Side-chain mutations in a minibinder against Mn-containing catalase

The target is Mn-containing catalase, with this sequence: MSEINYEKHKRGKYADPSPYPEVKVLNPNLNYAEILMDDYAGVISEFTAISQYLYHYFLFKQIDKELGDLLENIATTEMLHMEILADTIKKLGGSPVIRGSNSSIHENFWSGKYIYYGSDLCMQLKVDIDAEYKAIAEYEKHIYYINDFHVQAILQRIILDEKVHIHLFTQALQKFCGC

The starting minibinder has this sequence: GGADSEKDPVFNRFLDLVAKTFDESWEYTKDSKKDAIITSRDFVELLLIFRPALEGNKKFEKLLKKVRDRLEEAENA

Every structure and outcome here reflects how a prediction model sees the interface, and none comes from an experiment.

Problem 1. The starting design serves as the parent sequence. Its F43, in helix 3, rests against target I98. What follows from mutating F to G at position 43?

Solution. The variant is predicted to bind worse, so F43 stays. Glycine makes no lasting contact with the target, and binder D35 loses its hydrogen bond and packing with target H106. Removing the ring probably leaves a hydrophobic gap, and glycine may also loosen the helix.

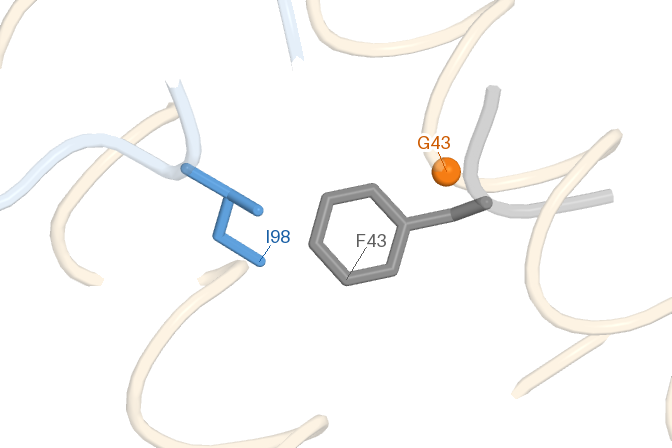
F to G at binder position 43 beside target I98, with the old side chain gray, the new residue orange and the target blue. The close-ups each come from a single predicted structure, whose polar contacts are dashed; the discussion ignores those that don't recur across predictions.

Problem 2. Binder S25, in helix 2, forms a hydrogen bond with the backbone of target I98. How does S to F at position 25 fare?

Solution. It ranks worse and is set aside. The ring meets target V97 and F109, but the binder shifts, parting its Y28 from V97 and its T29 from F109. Phenylalanine cannot replace the hydroxyl's hydrogen bond, and its bulk seems to displace its neighbors.

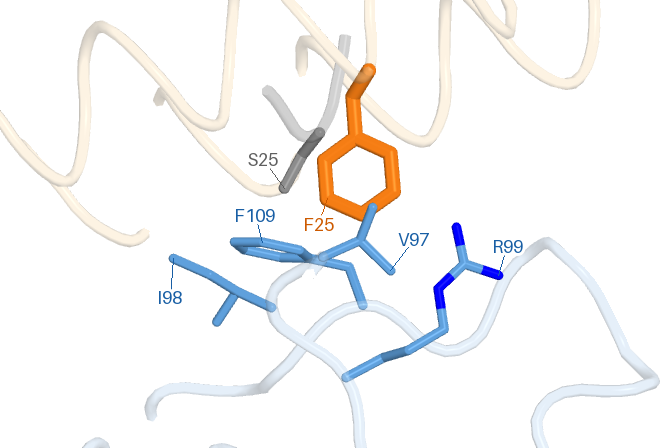
S to F at binder position 25, with target V97, I98, R99 and F109.

Problem 3. Binder F50, in helix 3, lies against S51 and L54 on a target helix. What is the effect of F to W at position 50?

Solution. Predicted binding is weaker, and the parent sequence stands. Tryptophan touches the same residues, and binder D42 gains contact with target F109. However, binder T29 leaves F109, and binder S25 and D35 lose their hydrogen bonds to target I98 and H106. The larger ring may fit only at the expense of distant contacts.

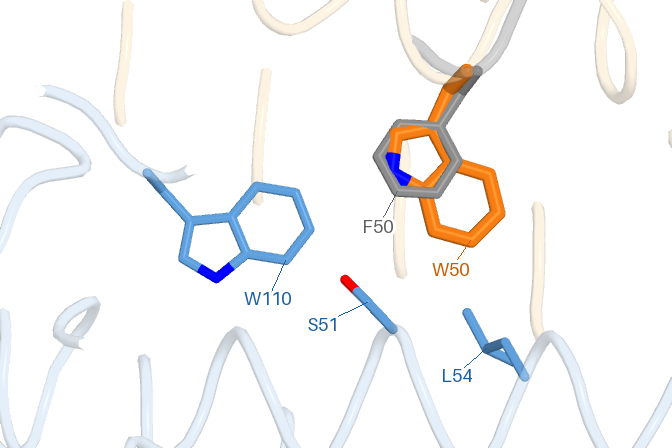
F to W at binder position 50, with the old binder laid onto the new pose beside target S51, L54 and W110.

Problem 4. Binder F11, in helix 2, touches target Y57. How does F to W at position 11 compare with the parent sequence?

Solution. This variant is predicted to bind better and becomes the parent sequence. W11 keeps target Y57 and also reaches L54 and F58 on the same helix. Wider coverage of this hydrophobic patch apparently outweighs the contacts lost between binder T29 and target F109 and between binder D35 and target H106.

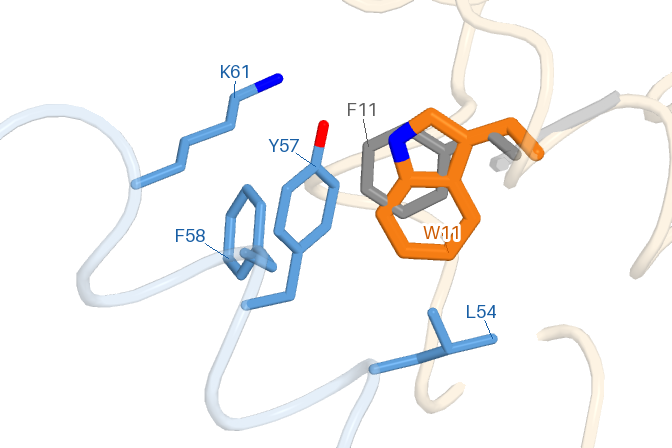
F to W at binder position 11, with target L54, Y57, F58 and K61.

Problem 5. In the new parent sequence, binder F50 contacts target S51, L54 and Y55. What does F to S at position 50 do?

Solution. The variant ranks far worse and is dropped. The prediction cannot place the binder reliably, so there are no new contacts to read. A small polar side chain is probably a poor substitute for a ring that covers leucine and tyrosine.

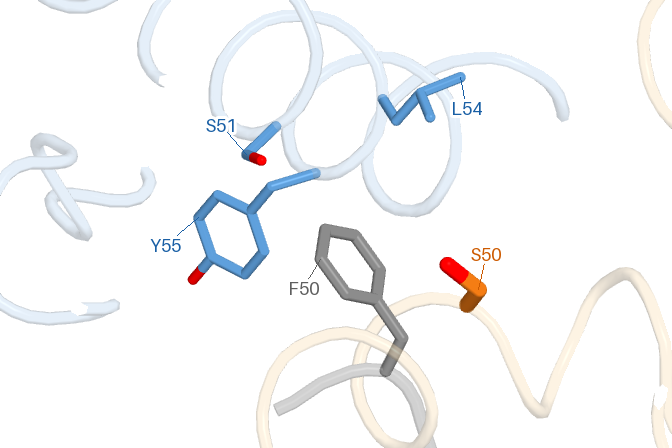
F to S at binder position 50, with target S51, L54 and Y55.

Problem 6. Binder R13, in helix 2, lies along target T76 and hydrogen bonds to it. How does R to W at position 13 rank?

Solution. Predicted binding is far weaker, so R13 is retained. No dependable arrangement of the complex emerges. One possible reason is that a rigid ring cannot mimic the flexible reach of arginine, whose positive charge also suits a target helix bearing E72 and E83.

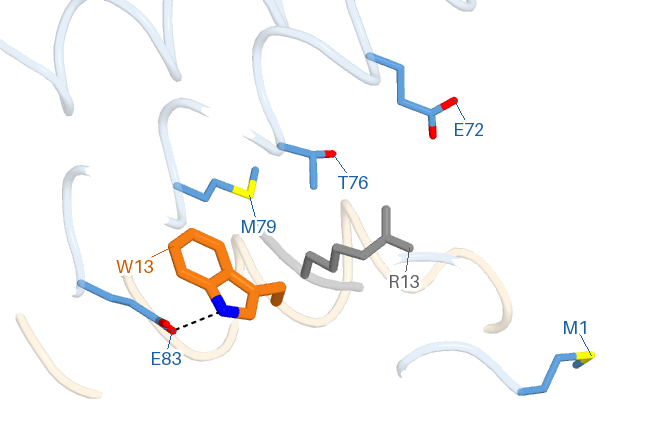
R to W at binder position 13, with target M1, E72, T76, M79 and E83.

Problem 7. Binder D42, in helix 3, only grazes F109 and W110 in a target loop. What comes of D to N at position 42?

Solution. The mutation is predicted to be beneficial and joins W11 in the parent sequence. N42 forms a hydrogen bond with the backbone of target W110. Asparagine is close to aspartate in size but is neutral and can donate hydrogen bonds, which likely suits this stretch of backbone.

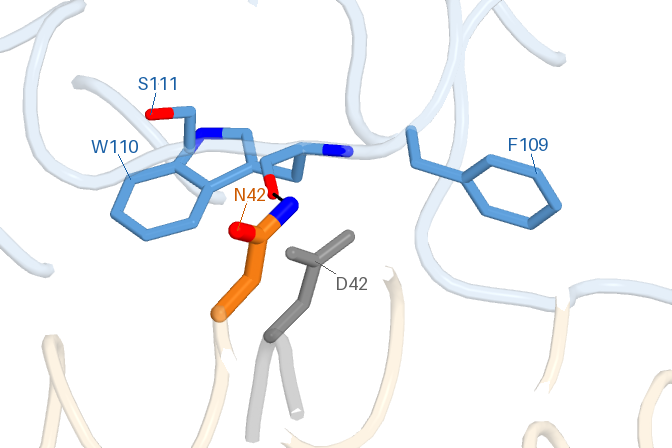
D to N at binder position 42, with target F109, W110 and S111.

Problem 8. Binder V10, in helix 2, sits among target L54, Y57 and E72. What is expected of V to N at position 10?

Solution. It is computed to be highly unfavorable, and valine stays. N10 hydrogen bonds to target E72 and T76 and still touches E72, but gives up L54 and Y57. Binder E24 also loses a salt bridge to target K90, and binder P52 leaves target F58. The new hydrogen bonds apparently cannot repay the lost hydrophobic packing.

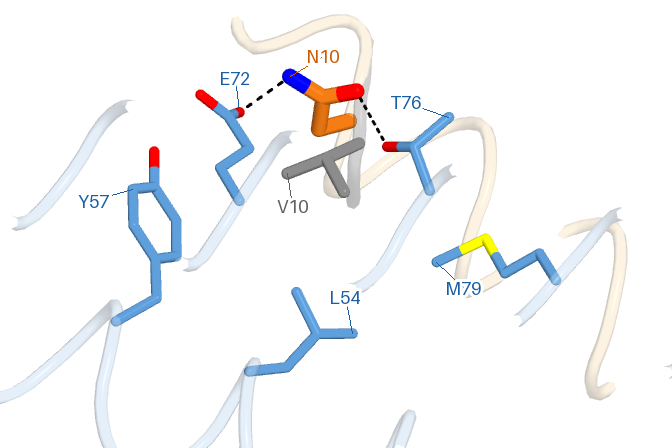
V to N at binder position 10, with target L54, Y57, E72, T76 and M79.

Problem 9. Binder T39, in helix 3, makes only marginal contact with target F109. How does T to V at position 39 turn out?

Solution. Predicted binding is stronger, and V39 is carried forward with W11 and N42. Valine settles against the ring of target F109. It has nearly the shape of threonine, with a methyl replacing the hydroxyl, so the gain plausibly comes from offering that ring a fully nonpolar partner.

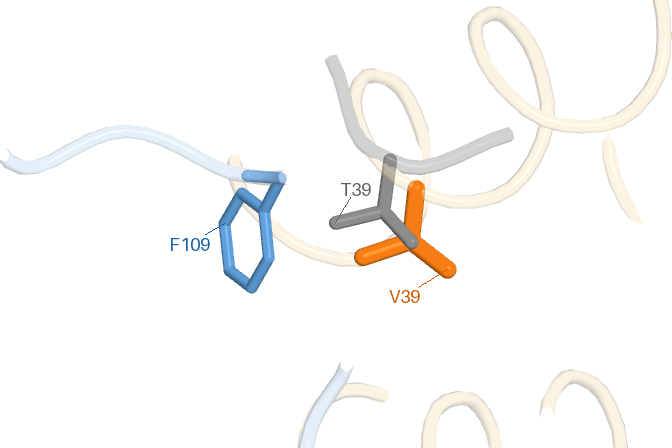
T to V at binder position 39, with target F109.

Problem 10. Binder F14, in helix 2, contacts target I50, L54 and M79. What happens with D in its place, the mutation F to D at position 14?

Solution. The variant is predicted to bind far worse and is discarded. Its placement on the target is too uncertain to interpret. Aspartate would remove the ring and bring a charge into a hydrophobic patch, where shedding its water is likely to be costly.

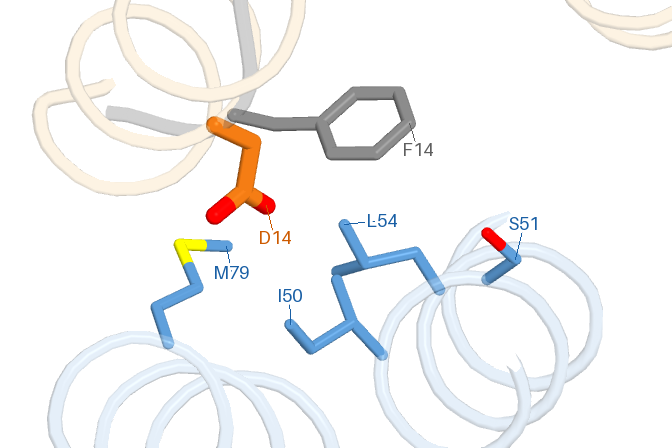
F to D at binder position 14, with the variant laid onto the earlier design's pose beside target I50, S51, L54 and M79.

Problem 11. Binder S32 lies in a loop and has no persistent contact with the target. What is the result of S to D at position 32?

Solution. The mutation is predicted to be neutral and is not adopted. D32 likewise stays clear of the target, so its charge is probably accommodated by water.

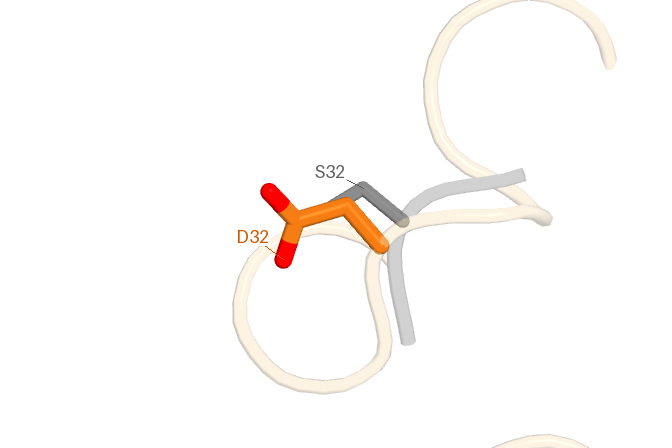
S to D at binder position 32, with no target residue near enough to draw.

Problem 12. Binder F14 spans target I50, L54 and M79. Where does F to V at position 14 rank against the parent sequence?

Solution. It ranks far worse, so F14 remains. Valine touches target L54 and M79 but misses I50. Binder V10 loses target L54 and Y57, and binder D8 loses its salt bridge to target K61, although binder R13 gains one with target E83. Hydrophobicity alone seems insufficient, perhaps because the short, branched side chain underfills the site and unsettles nearby packing.

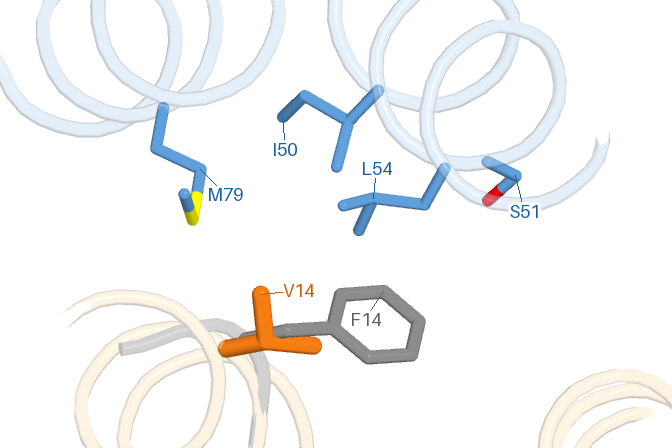
F to V at binder position 14, with target I50, S51, L54 and M79.

Problem 13. Binder V18, in helix 2, leans on target F47. How does V to A at position 18 affect predicted binding?

Solution. Predicted binding is about the same, and the parent sequence keeps valine. Alanine has no regular target partner, while binder R13 gains a salt bridge with target E83. Either the lost contact matters little or the bridge offsets it.

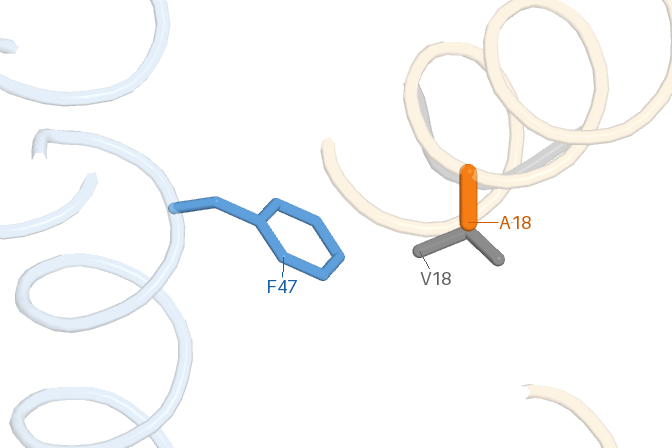
V to A at binder position 18, with target F47.

Problem 14. Binder F50 covers target S51, L54 and Y55. What follows from F to A at position 50?

Solution. The mutation is predicted to be deleterious and is left out. Alanine makes no sustained contact with the target, so lost packing is the likely cost. The penalty is smaller than with serine, perhaps because alanine is nonpolar and better supports a helix.

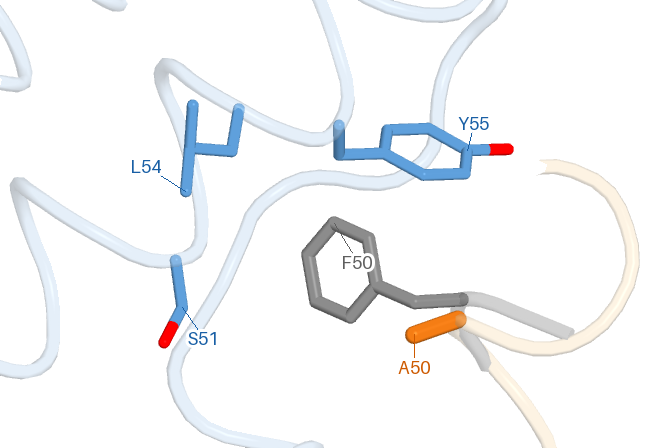
F to A at binder position 50, with target S51, L54 and Y55.

Problem 15. Binder L46, in helix 3, rests against target F47 and W110. How does L to W at position 46 fare?

Solution. The variant is predicted to bind worse, so leucine stays. Tryptophan keeps those partners and adds target S51 and G112, while binder R13 loses its packing against target T76. The contacts alone do not clearly explain the result, though the large ring may crowd a space that leucine already fills.

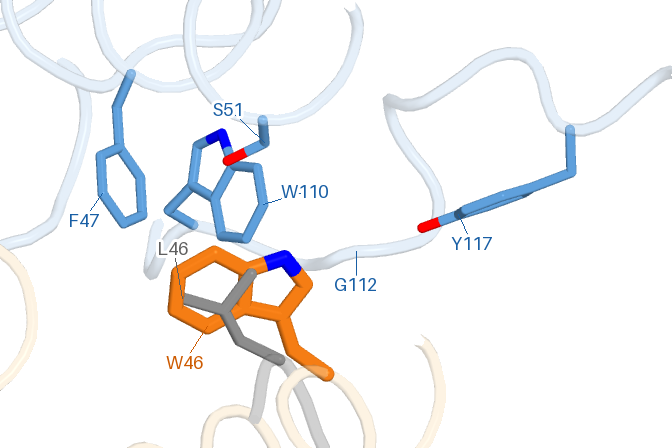
L to W at binder position 46, with target F47, S51, W110, G112 and Y117.

Problem 16. Binder Y28, in helix 2, lies against S95 and V97 in a target loop. What does Y to F at position 28 do?

Solution. The variant ranks about level with the parent sequence, which keeps tyrosine. F28 touches the same target residues, suggesting that the ring supplies the contact and the hydroxyl adds little.

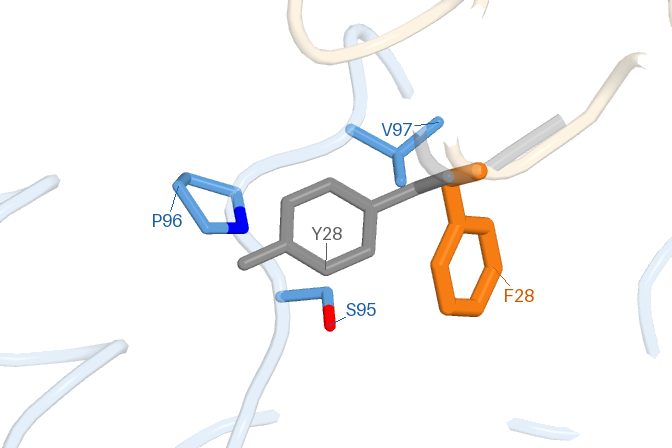
Y to F at binder position 28, with target S95, P96 and V97.

Problem 17. Binder F14 meets target I50, L54 and M79. What is the effect of F to L at position 14?

Solution. It is computed to be unfavorable and is not kept. Leucine reaches only target L54, and binder L17 loses target M79. Leucine probably cannot span the patch as the ring does. It costs less than valine, an order that the contacts at position 14 alone do not explain.

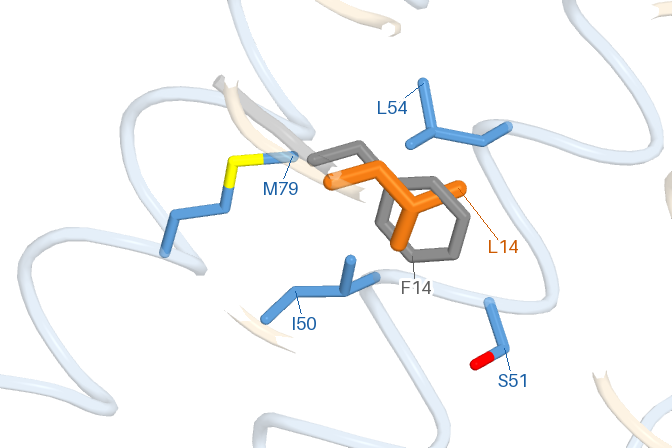
F to L at binder position 14, with target I50, S51, L54 and M79.

The best design overall combines F to W at position 11, D to N at position 42 and T to V at position 39. It ranks far better than the start, and its interface is predicted with confidence.

Its sequence is: GGADSEKDPVWNRFLDLVAKTFDESWEYTKDSKKDAIIVSRNFVELLLIFRPALEGNKKFEKLLKKVRDRLEEAENA

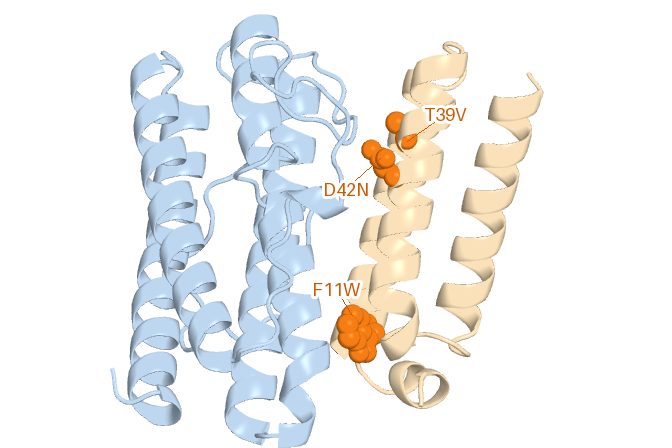
The whole final complex, with the target pale blue, the binder pale orange and the side chains that differ from the start as orange spheres.

The predictions favor a binder that covers the target's helical surface around I50, L54, Y55, Y57, F58 and M79 with closely fitted hydrophobic side chains. Binder V10, W11, F14 and F50 carry this region. Position 10 favors nonpolar valine over asparagine, position 11 benefits from the larger ring, and positions 14 and 50 prefer phenylalanine to every replacement tried. Beside them, the flexible, hydrogen-bonding R13 suits target T76.

Toward the target's loops, the predictions favor a small hydrogen-bonding serine at binder position 25 and a ring at 43, both facing target I98. They also favor valine at 39 against target F109, a neutral amide at 42 for the backbone of target W110, and leucine at 46 against target F47 and W110. Binder positions 18, 28 and 32 tolerate the mutations tried.

The predictions disfavor shrinking the rings at binder positions 14, 43 and 50, placing polar groups at 10, 14 or 50, and introducing bulkier aromatics at 13, 25, 46 or 50. Added contacts or hydrogen bonds do not by themselves bring stronger predicted binding, so each must be weighed against the packing it displaces.